Interviewer: What surface does this nanobody cover on its target, a DUF5615 family PIN-like protein from Argonema?

The target sequence is: MKLLLDECIDRKLAKEFVGYEVKTVSQMGWAGTKNGQLLALAAAEFDIFITVDRNLSFQQNLPEFDIAVIVLQASSNRLADLTPLIPKVLGALPTAINGQAIVIGK

The starting binder is: EVQLVESGGGLVQPGGSLRLSCTASGMTGSINAMGWYRQAPGNQRELAATIYSSGRTFYADSVKGRFTISRDKNTVYLQMNSLKPEDTAVYYCHLLERIGRGWVRFYWGQGTQVTVSS

This is the structural model for those sequences.
Amino acid sequence: MKLLLDECIDRKLAKEFVGYEVKTVSQMGWAGTKNGQLLALAAAEFDIFITVDRNLSFQQNLPEFDIAVIVLQASSNRLADLTPLIPKVLGALPTAINGQAIVIGK
Amino acid sequence: EVQLVESGGGLVQPGGSLRLSCTASGMTGSINAMGWYRQAPGNQRELAATIYSSGRTFYADSVKGRFTISRDKNTVYLQMNSLKPEDTAVYYCHLLERIGRGWVRFYWGQGTQVTVSS
Repeated sequence: MKLLLDECIDRKLAKEFVGYEVKTVSQMGWAGTKNGQLLALAAAEFDIFITVDRNLSFQQNLPEFDIAVIVLQASSNRLADLTPLIPKVLGALPTAINGQAIVIGK
Repeated sequence: EVQLVESGGGLVQPGGSLRLSCTASGMTGSINAMGWYRQAPGNQRELAATIYSSGRTFYADSVKGRFTISRDKNTVYLQMNSLKPEDTAVYYCHLLERIGRGWVRFYWGQGTQVTVSS
């Protein structure tokens, strides 16, 4: 299972996904790519896209993509605020379905 | 605010049975799925069973044939038969609340302890 972390997520968060292949948008050279184009690129190579962006464009287009989305809903994008959500993210990965977004909050 | 209230945990001997229940309240959307995670001491919390609104079920390999999940409205049940010491864990109720087309929100309850010991 291959995970893609959105550009805005601190890359240190990748260490929390032991046993998964994890890349960031920046590591793939996809920084600045618009959301619809990013999801199309990601769907070709990844199983899960992890983001903090609750943008409605994702909501409108998700059923058309062969990738599952996890949306982190925290008070900020700082590592200290995202790290507490990791247990729920790890629990949600087995339930992830292509074209579905799972919102994970505190 | 969504609340998940588990009950039915306890101490049982190997080969025994327990029935867990969990009631969800405070949702604004419909139920996409309910289920159970479990966490043994020193382990990560893991999915044990899920029932979807369609009626489709999922079971972890470690519980297949021994556990049965069912749902009646906002209450999910886990019938646990032929219990083994390896089933000792805190069992957490789980909810996926539908909040939009293709969008769900993930919840866990506070957990109920199941102890299987001889």

Designer: It covers a strand near the target's C-terminus and the neighbouring helices. The binder's CDR3 loop pairs with that strand through backbone hydrogen bonds to target A101 and V103, while framework residues Y37, L47 and W108 meet the helical stretch from target P87 to T95. Every structure and outcome here is a computed prediction, with no laboratory measurement behind it.

Interviewer: Would the binder bind better or worse after F106->L?

Designer: Far worse, by prediction. Binder F106, in CDR3, lies against target K88, G91, A92, I102 and I104, bridging helix and strand. Leucine keeps the backbone hydrogen bond to target V103 but packs only against I104, so it seems too small to span the gap.

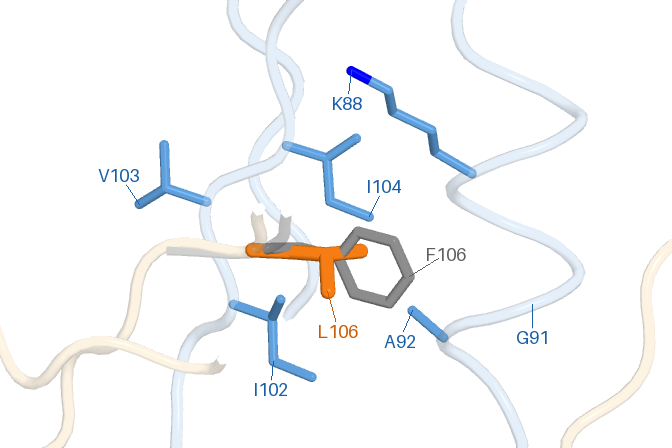
F106->L beside target K88, G91, A92 and I102 to I104, with the old side chain gray, the new one orange and target residues blue. Dashes in these pictures mark polar contacts in a single prediction; the description keeps to bonds found in a majority of the models.

Interviewer: Characterise the effect of G102->A/F106->N on binding.

Designer: Very unfavourable: predicted binding suffers badly. In the parent, meaning the best design so far, these CDR3 residues hydrogen bond to the backbone of target A101 and V103. The candidate cannot be placed reliably. Polar asparagine probably replaces the ring poorly, though the alanine may contribute.

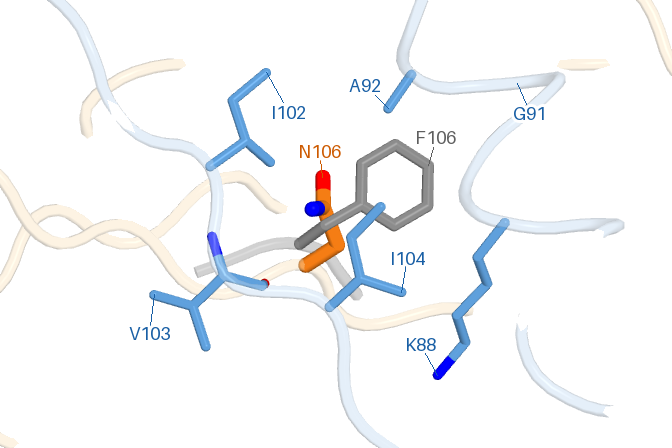
F106->N laid onto the parent's pose, near target K88, G91, A92 and I102 to I104.

Interviewer: How does R98->T alter the way the binder recognises the target?

Designer: Recognition is predicted to improve, and this candidate becomes the parent. Neither residue at this CDR3 position holds a steady contact with the target, so contacts don't explain the gain. A shorter, uncharged side chain might help the loop settle.

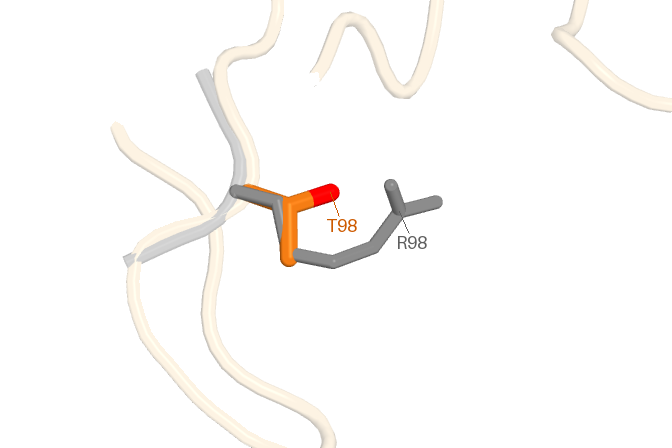
R98->T, with no target residue close enough to draw.

Interviewer: How would Y52->E/F106->M change engagement with the target?

Designer: It should weaken engagement greatly. In CDR2, glutamate loses the tyrosine's faint touch on target T95. Methionine keeps the backbone bond and reaches target A92, I102 and I104, but gives up K88 and G91. A flexible chain may cover the helix less well than a flat ring, although either mutation could be responsible.

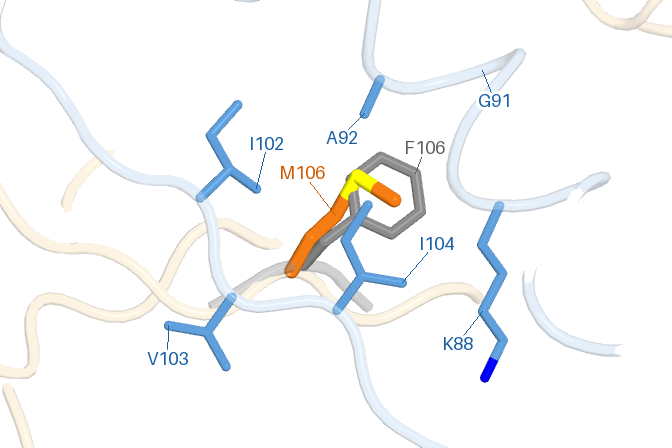
F106->M with target K88, G91, A92 and I102 to I104.

Interviewer: How does G102->N/W103->I fare against the parent?

Designer: It fares better in the prediction, and both mutations carry forward. Binder N102 keeps the backbone bond to target A101 and adds packing against P63. Binder W103 lies against target L56, Q59, V71, A101 and V103, whereas isoleucine meets S57, F58 and A101. A compact hydrophobic group may suit that patch, but the credit belongs to the pair.

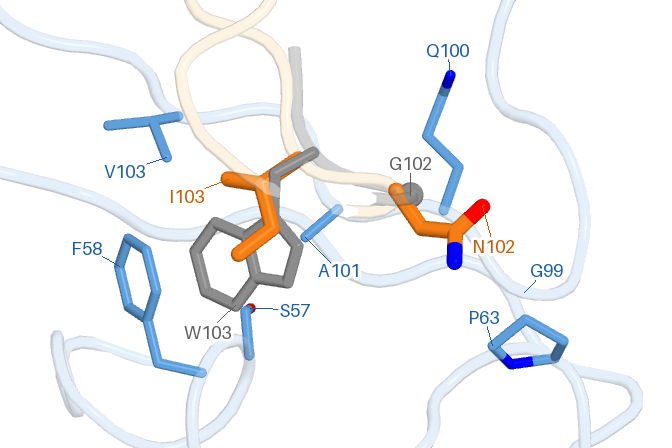
G102->N/W103->I with target residues including S57, F58, P63 and A101.

Interviewer: Would binding be better or worse with N32->D/R105->Y?

Designer: Much worse, as modelled. In CDR1, aspartate loses a glancing contact with target Q100. In CDR3, tyrosine still rests on target V103 but lacks the arginine's hydrogen bond to Q73. Binder F106 gains target I104, while binder I99 loses target V103 and binder I103 loses target A101, suggesting that the loop sits differently.

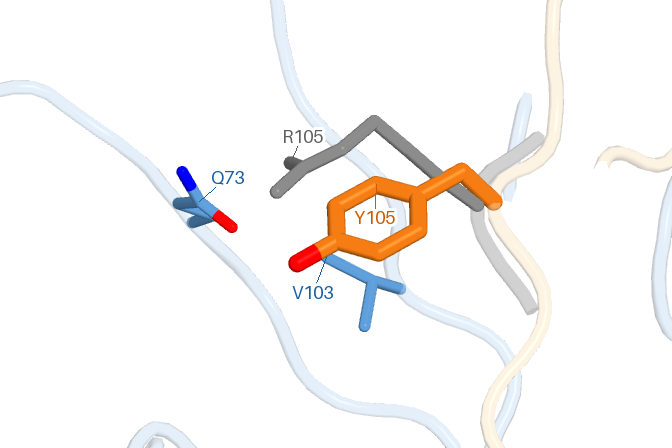
R105->Y beside target Q73 and V103.

Interviewer: What is the effect of Y52->R/R105->Y on binding?

Designer: Strongly unfavourable, the prediction says. Binder R52 just grazes target I97, where the parent's tyrosine has no steady contact, and Y105 again lacks the bond to target Q73. The same packing changes appear at binder I99, I103 and F106, which points to the shared R105->Y as their likely source.

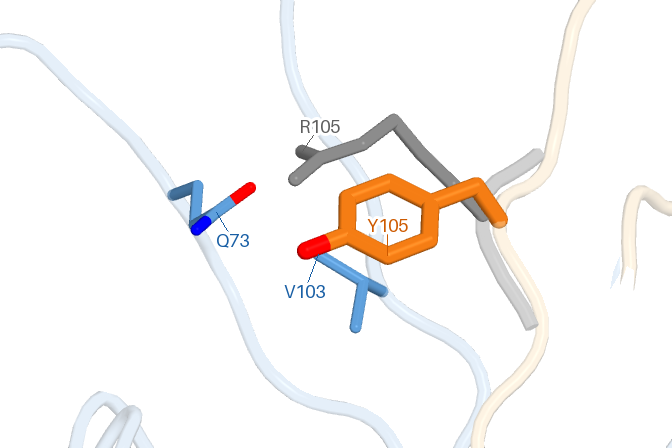
R105->Y with target Q73 and V103.

Interviewer: How does F106->I alter recognition?

Designer: Predicted recognition worsens sharply. Isoleucine touches target A92, I102 and I104, but loses K88 and the backbone bond to V103. Binder W108 also leaves target P87, although binder L47 gains target P94. Hydrophobicity alone appears insufficient here, and the ring's shape probably matters.

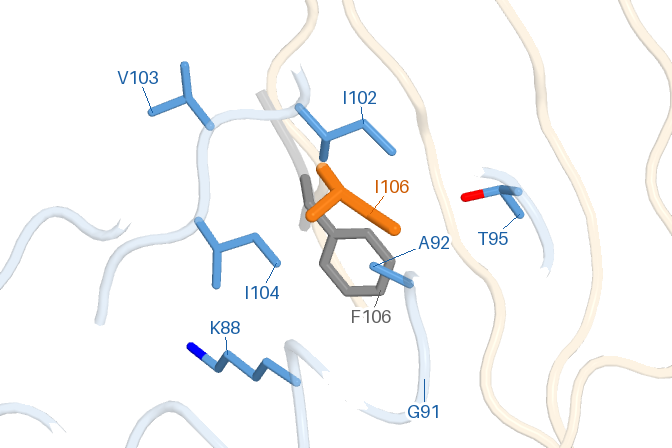
F106->I among target K88, G91, A92, T95 and I102 to I104.

Interviewer: How would I103->V/F106->I change engagement?

Designer: It is expected to weaken engagement greatly. The shorter valine keeps target A101 but loses S57 and F58. Binder W108 trades target P87 for A92. Binder I106 again misses target K88, yet keeps its backbone bond this time, so that bond seems insufficient by itself.

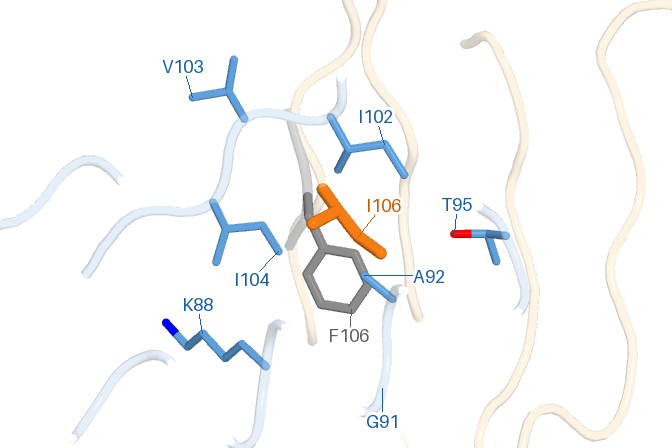
F106->I beside target K88, G91, A92, T95 and I102 to I104.

Interviewer: How does N32->D/T57->I/R105->Y fare?

Designer: It is predicted to fare far worse than the parent. Binder position 57, in CDR2, makes no lasting contact with either side chain. Otherwise this repeats N32->D/R105->Y: the touch on target Q100 and the bond to Q73 go, and CDR3 packing changes as before. The added isoleucine offers no rescue.

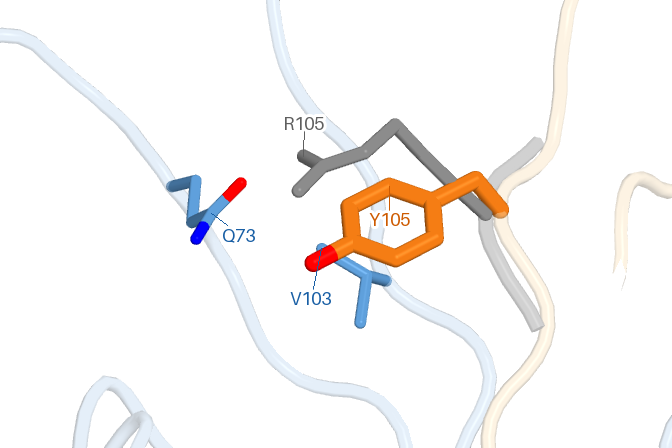
R105->Y near target Q73 and V103.

Interviewer: Would the binder do better or worse after R101->E/I103->F/F106->E?

Designer: Far worse, in the computed result. The parent's R101 brushes target N61, while its I103 and F106 supply hydrophobic packing. No dependable arrangement emerges for the candidate. Burying a charge beside target A92 and I102 is plausibly costly, but these CDR3 mutations can't be separated.

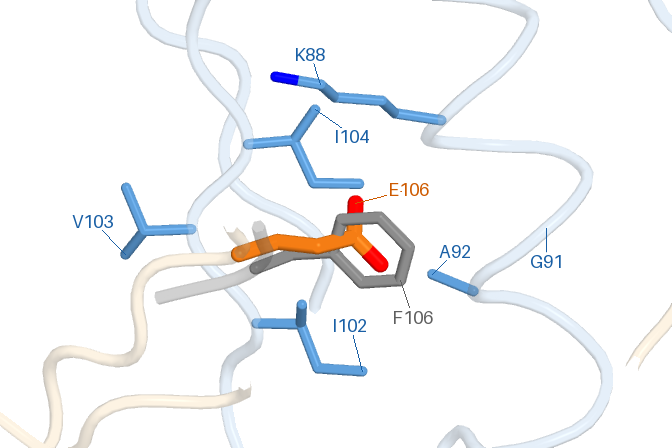
F106->E laid onto the parent's pose, near target K88, G91, A92 and I102 to I104.

Interviewer: Characterise the effect of R56->Y/V104->T.

Designer: Very unfavourable for predicted binding. Binder position 56, in CDR2, has no steady contact before or after. Binder V104 packs against target Q100 and I102 and bonds to the backbone of A101 and V103. In the candidate the binder shifts, leaving threonine just grazing target G19 and Y20. Its hydroxyl may disfavour the original packing, though neither mutation is isolated.

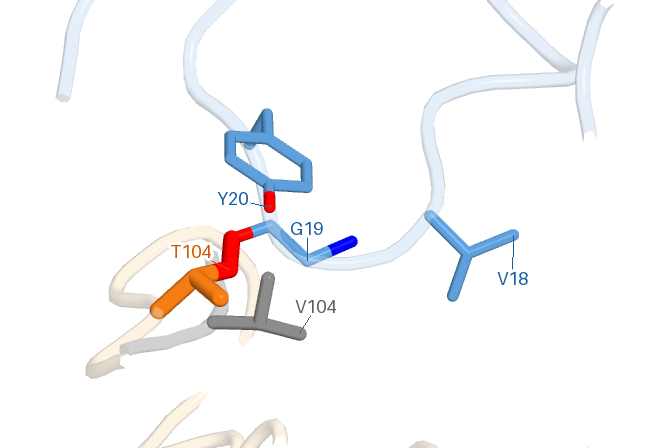
V104->T with the parent laid onto the new pose, near target V18, G19 and Y20.

Interviewer: How does S30->G/Y52->R/R105->Y alter recognition?

Designer: Modelled recognition improves, and all three mutations join the parent. Binder R52 now packs against target I97. Binder Y105 rests on target V103 without the Q73 bond, and binder I99 keeps its contact. Only S30->G distinguishes this from the much poorer Y52->R/R105->Y, so glycine makes the difference in this combination. That CDR1 position has no steady target contact either way; perhaps extra backbone freedom lets the loops accommodate the other changes.

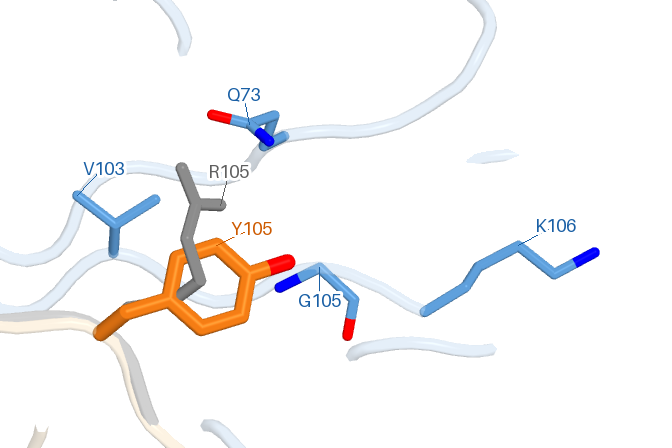
R105->Y with target Q73, V103, G105 and K106.

Interviewer: How would I103->N/F106->S change engagement?

Designer: It weakens predicted engagement severely. The parent's I103 covers target S57 and F58, and its F106 bridges helix and strand. With both polar, the binder has no trustworthy placement, probably because so much hydrophobic surface is gone.

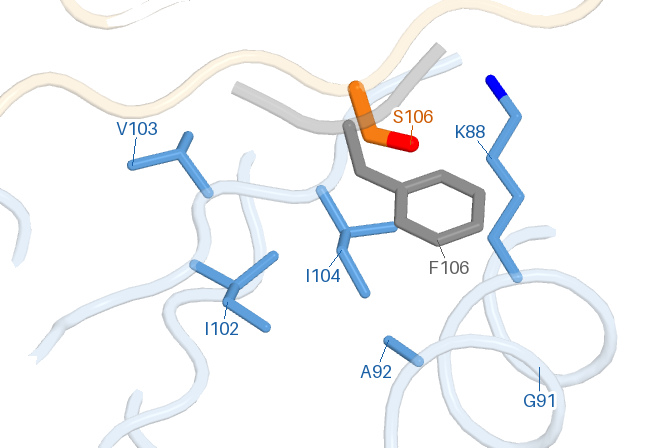
F106->S laid onto the parent's pose, near target K88, G91, A92 and I102 to I104.

Interviewer: How does N32->T/I103->R fare?

Designer: Far worse, by prediction. The parent's N32 only skims target Q100, while its I103 sits against target S57 and F58. The candidate's position is too uncertain to assign contacts. A long, charged arginine may fit that patch badly, though the threonine could also matter.

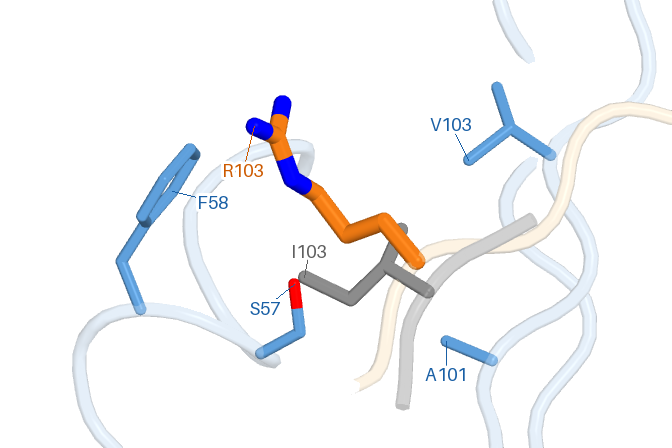
I103->R with target S57, F58, A101 and V103.

Interviewer: Would binding be better or worse after N32->Y/I99->R/F106->T?

Designer: Much worse is the expectation. The mutations replace the residue skimming target Q100, the isoleucine on target V103 and the bridging ring, and no convincing complex emerges. Losing both hydrophobic side chains is a likely cause, with each mutation's share unknown.

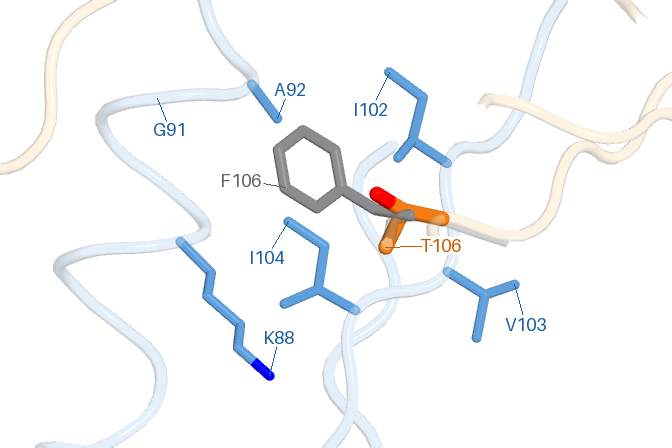
F106->T with target K88, G91, A92 and I102 to I104.

Interviewer: What effect does N32->L/I99->V have on binding?

Designer: A strongly unfavourable one, as computed. Leucine brushes target Q100 much as asparagine does. Valine loses the isoleucine's contact with target V103, and binder F106 loses target I102. The longer isoleucine may help brace CDR3, although the leucine cannot be cleared.

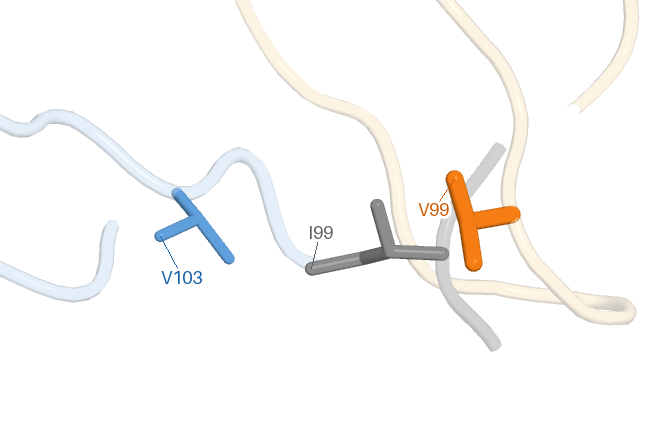
I99->V beside target V103.

Interviewer: Which design comes out best overall?

Designer: The one carrying S30->G/Y52->R/R98->T/G102->N/W103->I/R105->Y. It is predicted to bind far better than the start, with a confidently modelled interface.

Its sequence is: EVQLVESGGGLVQPGGSLRLSCTASGMTGGINAMGWYRQAPGNQRELAATIRSSGRTFYADSVKGRFTISRDKNTVYLQMNSLKPEDTAVYYCHLLETIGRNIVYFYWGQGTQVTVSS

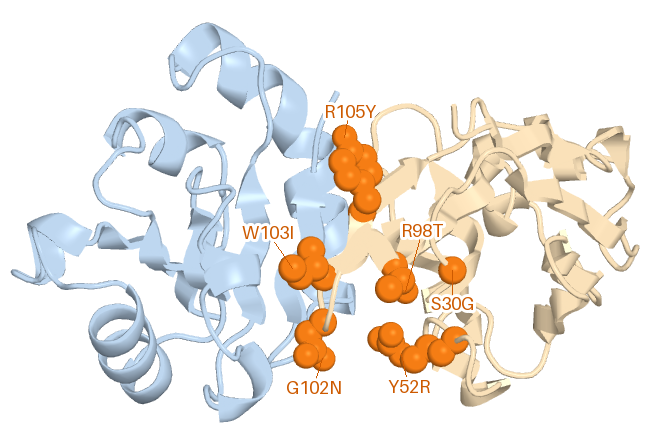
The whole final complex, with the target pale blue, the binder pale orange and side chains that differ from the start as orange spheres.

Interviewer: What does this target want from a binder?

Designer: The predictions favour a CDR3 that pairs with the target strand, with binder N102, V104 and F106 bonding to the backbone at target A101 and V103. The clearest preference is for phenylalanine at binder 106, between helix and strand. Less directly, they favour isoleucine at binder 99 against target V103, isoleucine at binder 103 against target S57 and F58 alongside N102, and nonpolar valine at binder 104. Framework Y37, L47 and W108 cover the helix, though no candidate varies them.

Away from the contacts, threonine is favoured over arginine at binder 98. Binder R52 and Y105, against target I97 and V103, come out ahead only in company with G30. The predictions argue against aliphatic replacements for the ring and, from combined mutations, against shortening the loop's isoleucines or putting polar or charged groups at its hydrophobic positions 99, 103, 104 and 106.